Engineer: A lone histidine sits on a loop at the edge of this site, near a helix and an exposed strand. The target is UPF0235 protein ENW02_01450 from a Candidatus Woesearchaeota archaeon, possibly just one domain of it, and the binder is a nanobody.

Target sequence: MKIVTVKIKPNASETKILSQNENKLEVAVAAPPEQNKANIELLKFLTKHFKSKVKIIRGLHSREKIIKID

Starting binder: DVQLVESGGGLVNPGGSLRLSCAASGRTFSKSEMGWFRQAPGKEREFVVAIYKNLVMGDAVSLEGRFTISRDNAKNTVYLQINSLRPEDTAVYYCASRLKPGSGRADSPSSYDYWGQGTLVTVSS

Here is the predicted structure of the unmutated complex.
Amino acid sequence: MKIVTVKIKPNASETKILSQNENKLEVAVAAPPEQNKANIELLKFLTKHFKSKVKIIRGLHSREKIIKID
Amino acid sequence: DVQLVESGGGLVNPGGSLRLSCAASGRTFSKSEMGWFRQAPGKEREFVVAIYKNLVMGDAVSLEGRFTISRDNAKNTVYLQINSLRPEDTAVYYCASRLKPGSGRADSPSSYDYWGQGTLVTVSS
């Protein structure tokens, strides 16, 4: 179980990790920031990347989010 | 059409736990975005947590891991496990669904297409 801070850059051409350290990720997200679309795309991407369940636990409407990784 | 039926509410002592269930009917359960909301007496409806497939979306630091959403696709059911219950958790808890994931904010009640009638949780001393 791990908590990370994720800063997103929405409206990208593809979803990918831009930078990473132990406690922080910066992720380009291929979706608009509104209407939960970026959140769903981010969580799909991180689930595959970490091969674990991931959850947004804070920052639902913010470009800086707190993510719990199981 | 989707019908949602909540259950599992009741009267509990502070510090107790409840598991709420939301049974969904309809062929598209596995593709639906599901949310839990609650409404305390005299207050506006409050977002608790949402789930799409296994993707969980919360935004309430005050809930601090006391509320856990899960789903069982074989039973077309979403659960809300509530631990360390407090009097301020007293509310009617509602399950809601949206057929098009990402078609609205997870925490906006007006963006959900279907609603259950609610199950009452009362926390007393």

Analyst: Every structure here is computed, and every gain, loss or tie is an estimate rather than a measurement. Numbering runs sequentially along each chain, with no antibody scheme. Initially, the binder's CDR2 pairs with the target's strand at I56 and rests on its helix, while CDR3 meets that histidine, H61.

Engineer: Describe how predicted affinity changes with P101->L in CDR3.

Analyst: It falls. The proline only grazes the target's I40, and the variant has no reliable pose. Proline may matter more for shaping the loop than for contact.

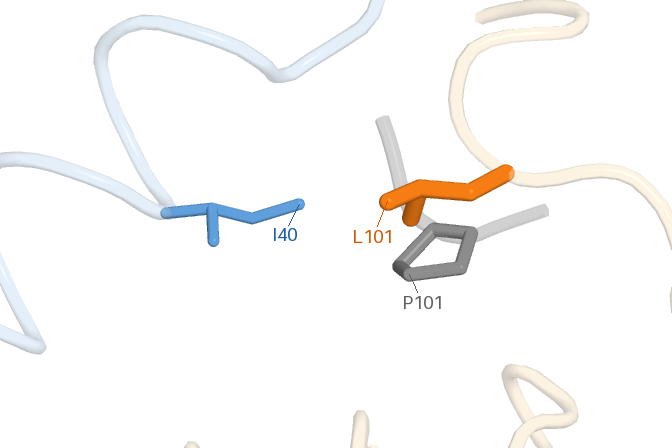
P101->L beside target I40, with the old side chain gray, the new one orange and target residues blue. Only one of the repeated predictions is pictured each time, with dashes for its possible hydrogen bonds; the discussion ignores those that don't recur across predictions.

Engineer: Classify the effect of D107->F, also in CDR3.

Analyst: Predicted binding is greatly decreased. The aspartate lies against target L60 and H61 and hydrogen-bonds to the histidine. Phenylalanine cannot make that bond, and no convincing complex emerges.

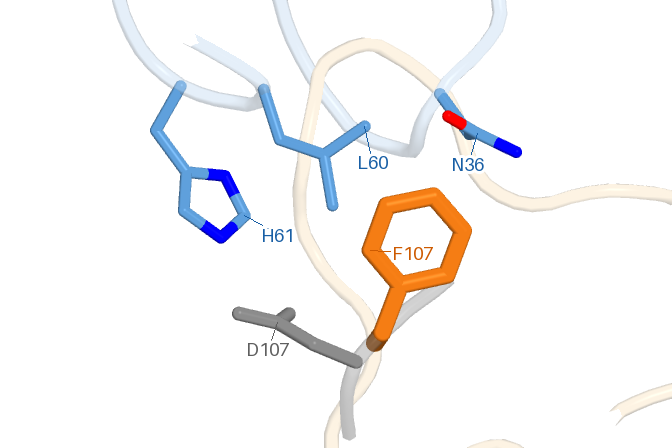
D107->F, overlaid on the earlier pose, with target N36, L60 and H61.

Engineer: Does R105->K in CDR3 impair binding?

Analyst: No, predicted binding stays about level. Lysine keeps arginine's contact with target H61 and also touches Q35, so either long, positive side chain seems acceptable. The starting design remains the running best.

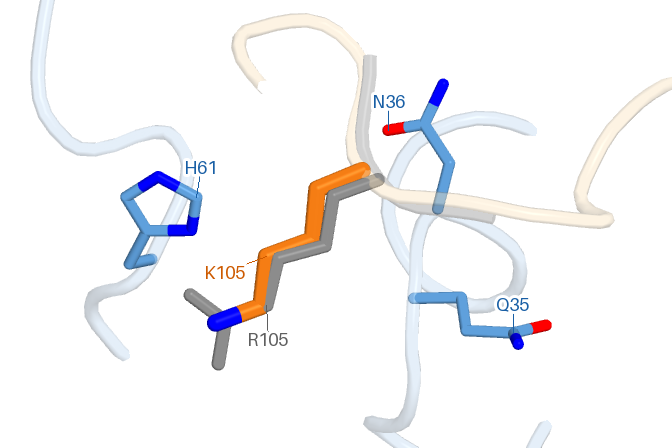
R105->K with target Q35, N36 and H61.

Engineer: What happens in the D107->L variant?

Analyst: Binding likely drops sharply, and the pose is uncertain. Leucine is closer to aspartate in size, which suggests that both replacements miss the polar group facing target H61.

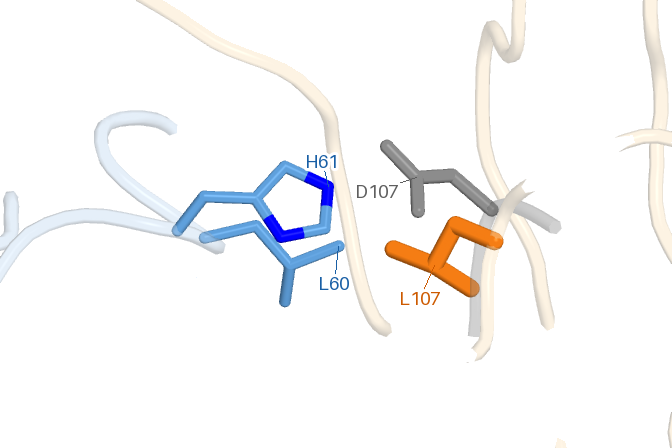
D107->L with target L60 and H61.

Engineer: How does predicted affinity respond to L55->V in CDR2?

Analyst: It falls steeply. Leucine rests on L43 and K44 of the target's helix. The variant cannot be placed reliably, perhaps because valine is too short to reach them.

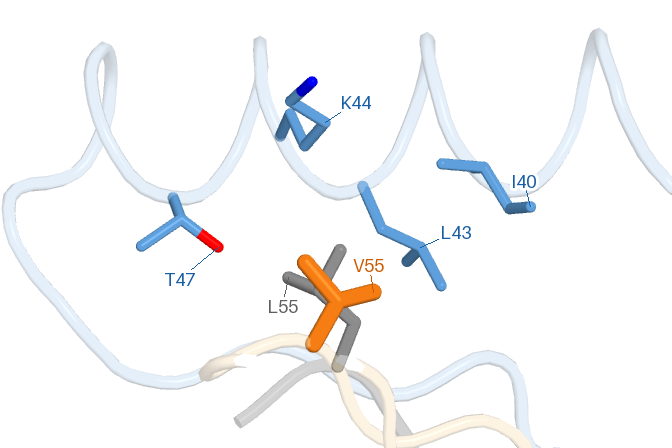
L55->V with target I40, L43, K44 and T47.

Engineer: Is binding increased, decreased or unchanged by R98->V in CDR3?

Analyst: Decreased, in the prediction. Arginine hardly reaches the target's N36, so contacts do not explain why the variant lacks a dependable pose.

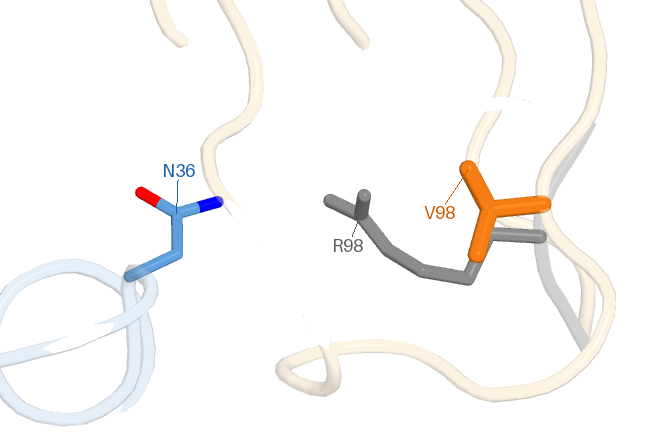
R98->V with target N36.

Engineer: Does P101->N weaken binding?

Analyst: Yes, it is predicted to, again with no clear pose. A polar and a hydrophobic replacement both lose ground, consistent with the loop needing proline's rigidity more than its faint touch on target I40.

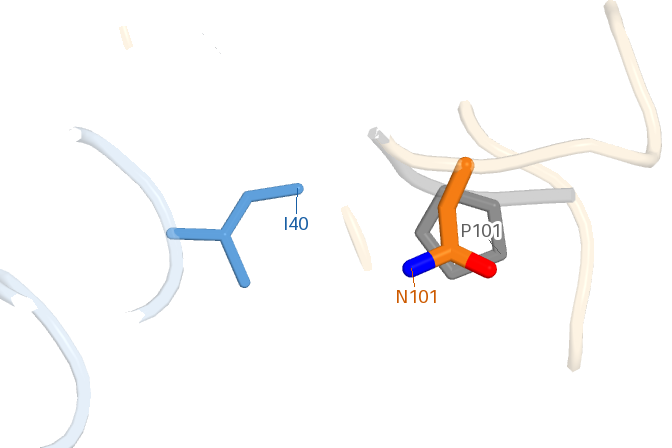
P101->N with target I40.

Engineer: What becomes of binding with V56->L in CDR2?

Analyst: It likely goes far down. Valine contacts target K55, and its backbone hydrogen-bonds to that of target I56. Leucine gives no trustworthy complex, possibly because it lacks valine's strand-favoring branch next to the backbone.

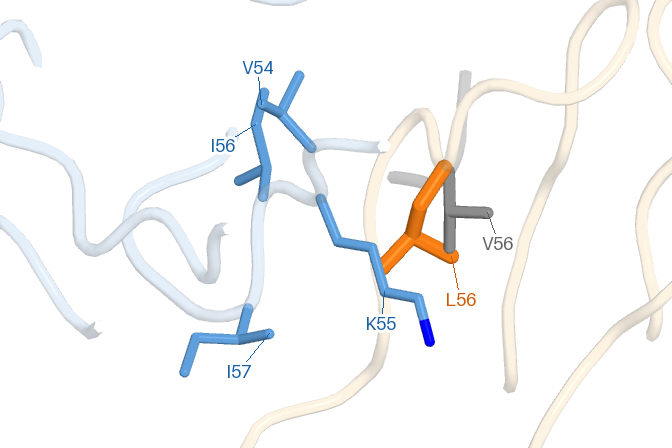
V56->L, overlaid on the earlier pose, with target V54, K55, I56 and I57.

Engineer: Describe the change in predicted affinity from E33->L in CDR1.

Analyst: It rises, making this the running best. Glutamate's hydrogen bond to target N36 goes, and leucine only brushes that residue, but the backbone of binder P101 now bonds to it. Removing a charge may let CDR3 settle closer.

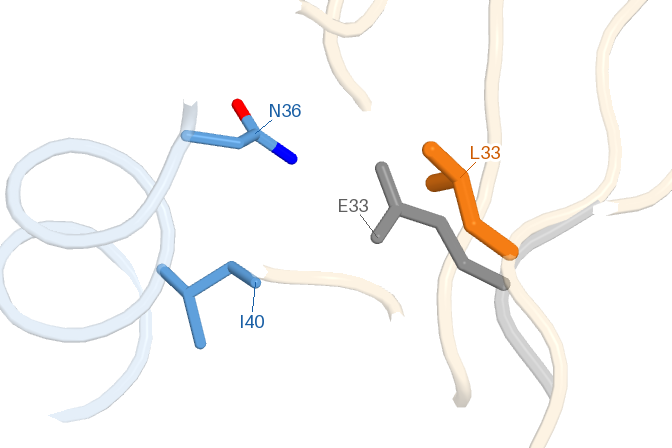
E33->L with target N36 and I40.

Engineer: On that design, classify M57->L/P101->I/R105->S.

Analyst: Predicted binding is greatly decreased, with no credible pose. Beforehand, M57 in CDR2 touches target L43 and L60, P101 bonds to N36, and R105 bonds to H61. All three change together, so no single mutation can be blamed.

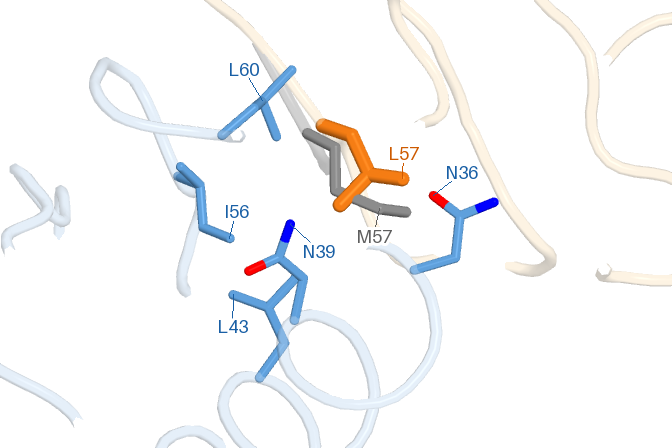
M57->L with target N36, N39, L43, I56 and L60.

Engineer: Does L55->D impair binding?

Analyst: Yes, severely in the prediction, and the pose is unresolved. Aspartate would put a short, charged group where leucine meets target L43. Together with valine, it suggests a need for both reach and hydrophobicity.

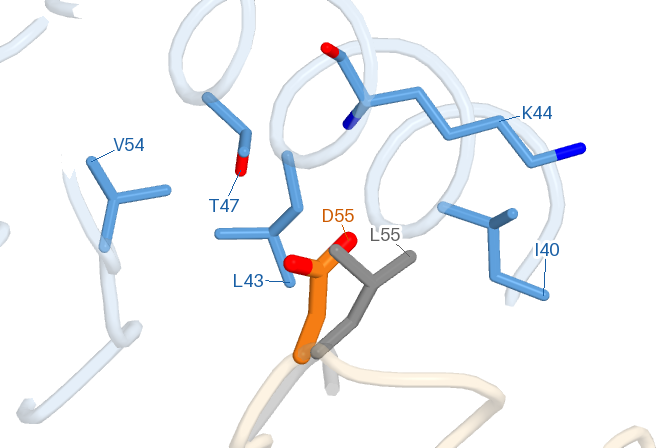
L55->D, overlaid on the earlier pose, with target I40, L43, K44, T47 and V54.

Engineer: What happens with G58->M in CDR2?

Analyst: Binding likely goes up a great deal, and this becomes the running best. The backbone bond to target I56 survives. Binder D59 gains a bond to the target's L60 backbone, A60 pairs with the target's I57 backbone, and V61 contacts I57 while binder L63 lets go of it. Replacing flexible glycine probably steadies a longer strand pairing.

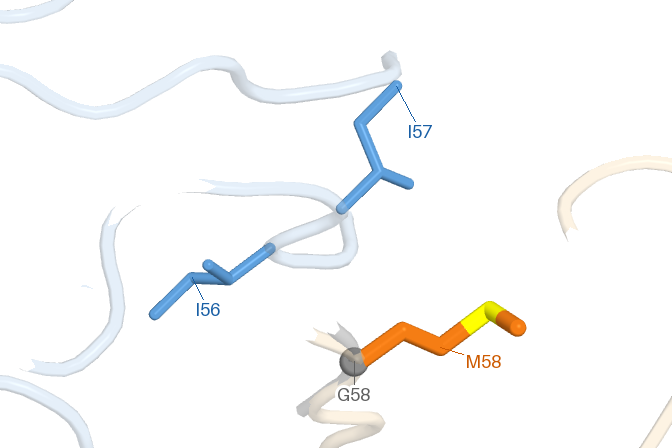
G58->M with target I56 and I57.

Engineer: What does S103->M in CDR3 do to predicted affinity?

Analyst: It falls sharply, leaving no reliable pose. Serine's bond to target Q35 comes from its backbone, which methionine shares, so the bulkier side chain may disturb the loop's shape.

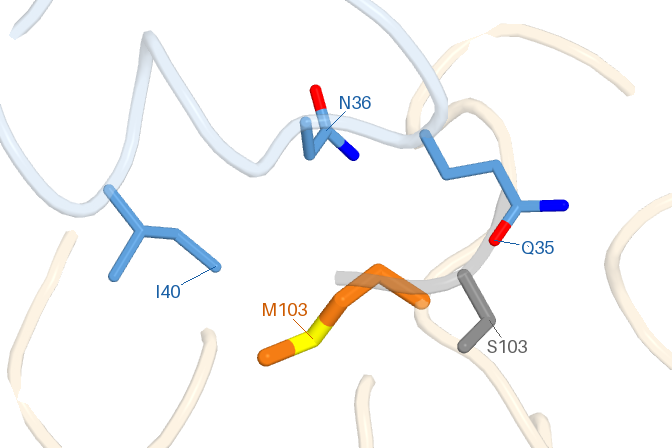
S103->M with target Q35, N36 and I40.

Engineer: How would you classify V56->I?

Analyst: Predicted binding is essentially unchanged, so valine stays. Isoleucine keeps the contact with target K55 and the backbone bond to target I56. It branches where valine does, which supports the reading of the leucine result.

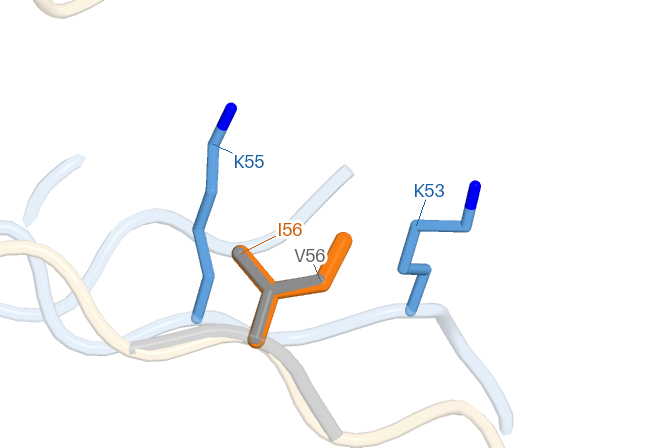
V56->I with target K53 and K55.

Engineer: Is binding impaired by M58->E?

Analyst: Yes, predicted binding is much weaker. Glutamate keeps the backbone bond, touches target K55 and I57, and forms a salt bridge with K55. However, binder D59, A60 and V61 lose the contacts that arrived with methionine. The extended pairing appears to be worth more than the salt bridge.

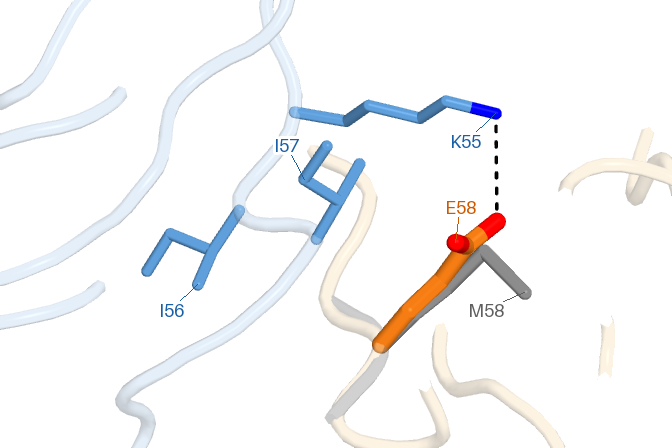
M58->E with target K55, I56 and I57.

Engineer: What happens to binding in the G104->A variant, in CDR3?

Analyst: It likely drops a long way. Glycine skims target Q35 and N36. Alanine's backbone bonds to N36 and binder L55 gains contact with target I40, but binder S103 loses its bond to Q35. That trade hardly explains so large a fall, though the loop may need a conformation that favors glycine.

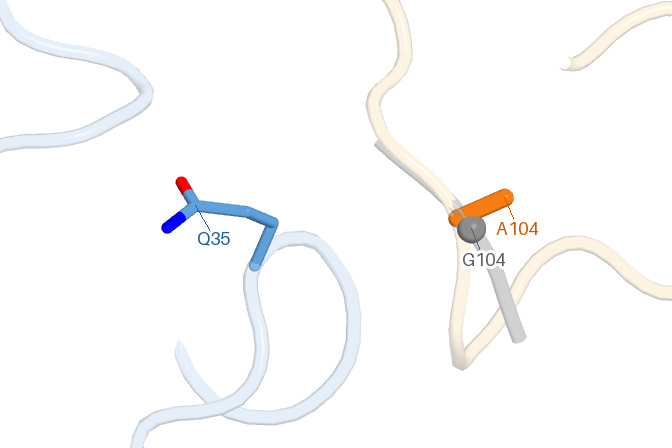
G104->A with target Q35.

Engineer: Describe the predicted change for V56->F.

Analyst: Affinity falls steeply, and the complex is uncertain. Phenylalanine is bulky and, like leucine, lacks the early branch that seems to suit pairing with the target's I56.

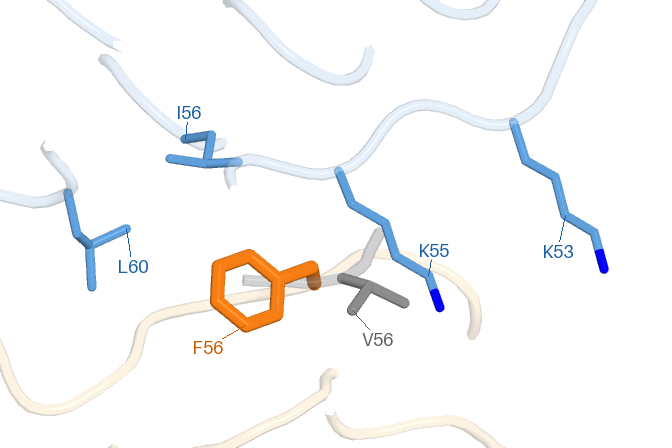
V56->F with target K53, K55, I56 and L60.

Engineer: Classify R98->L/G102->Y/R105->Y, all in CDR3.

Analyst: Predicted binding is increased, and all three carry into the running best. L98 just grazes target N36, where arginine had no steady contact. Y102 trades glycine's backbone bond to N36 for packing against target K37 and I40. Y105 gives up arginine's hydrogen bond to target H61, but lies against E34, Q35 and H61 and bonds to the Q35 backbone.

Elsewhere, binder G104 gains backbone bonds to target N36, M58 contacts target I57, and S103 loses its bond to Q35. The broad tyrosine rings plausibly cover more surface, but no mutation is isolated, so the credit belongs to the set.

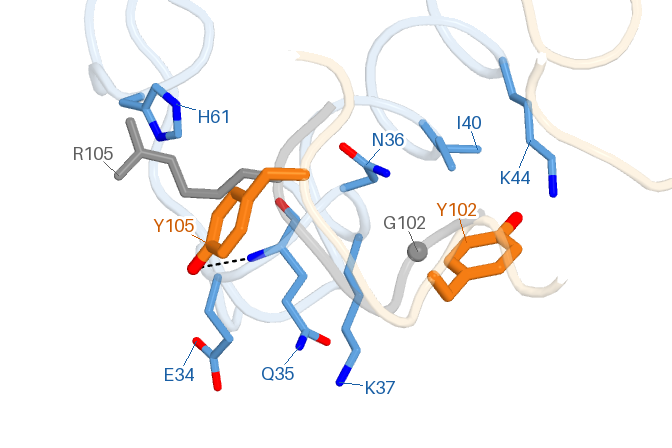
R105->Y and G102->Y with target E34, Q35, N36, K37, I40, K44 and H61.

Engineer: Does D59->M in CDR2 impair binding?

Analyst: Yes, predicted binding weakens. Aspartate bonds to the backbone of target G59 and L60 and rests against L60. Methionine instead pairs its backbone with target I56, a bond that binder V56 loses. Binder F47 and M57 both leave target L60, with M57 moving onto N36, I40 and L43. The strand seems to slip out of register without its polar anchor.

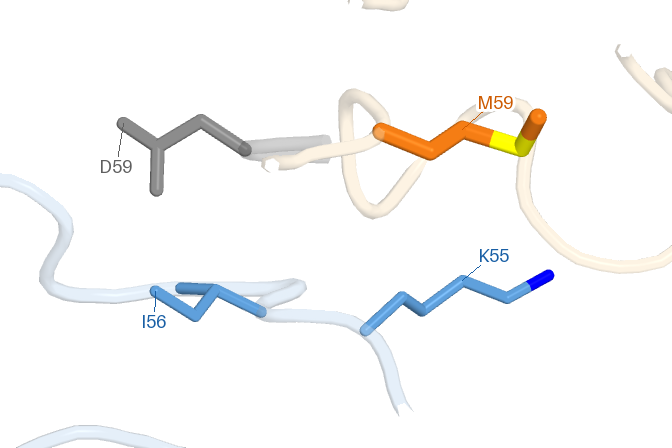
D59->M, with the old binder overlaid on the new pose, beside target K55 and I56.

Engineer: Which design is best overall?

Analyst: The one carrying E33->L/G58->M/R98->L/G102->Y/R105->Y. It is predicted to bind far better than the start, and its modelled interface is confident.

Final binder: DVQLVESGGGLVNPGGSLRLSCAASGRTFSKSLMGWFRQAPGKEREFVVAIYKNLVMMDAVSLEGRFTISRDNAKNTVYLQINSLRPEDTAVYYCASLLKPYSGYADSPSSYDYWGQGTLVTVSS

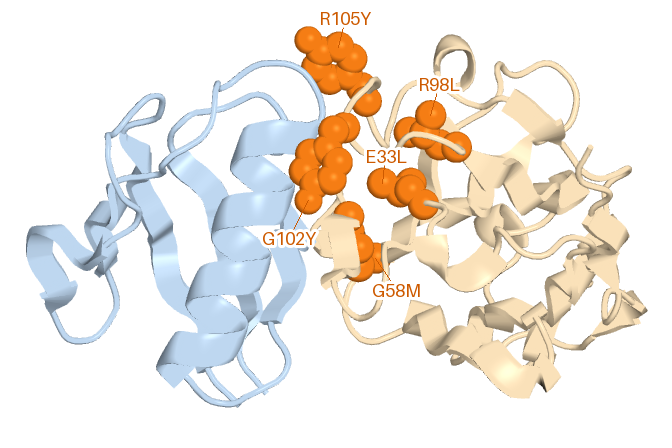
The final complex, with the target pale blue, the binder pale orange and side chains that differ from the start as orange spheres.

Engineer: So what does this target want from a binder?

Analyst: The predictions favor an extended backbone pairing with target I56 and I57, supported by valine or isoleucine at binder position 56, methionine at 58 and aspartate at 59. Binder L55 supplies hydrophobic reach to the target's helix, F47 and M57 cover target L60, and framework E64 forms salt bridges with target K55 and K68.

Around target N36, they favor leucine over glutamate at binder position 33 and a CDR3 that offers backbone hydrogen bonds, keeping P101, S103 and G104. Binder D107 serves as the polar partner for target H61, and tyrosines at 102 and 105 are favored as a set with L98.

They disfavor hydrophobic replacements for the binder's D59 and D107, valine or aspartate at 55, leucine or phenylalanine at 56, added bulk at 103 or 104, and a salt bridge gained at the cost of strand pairing.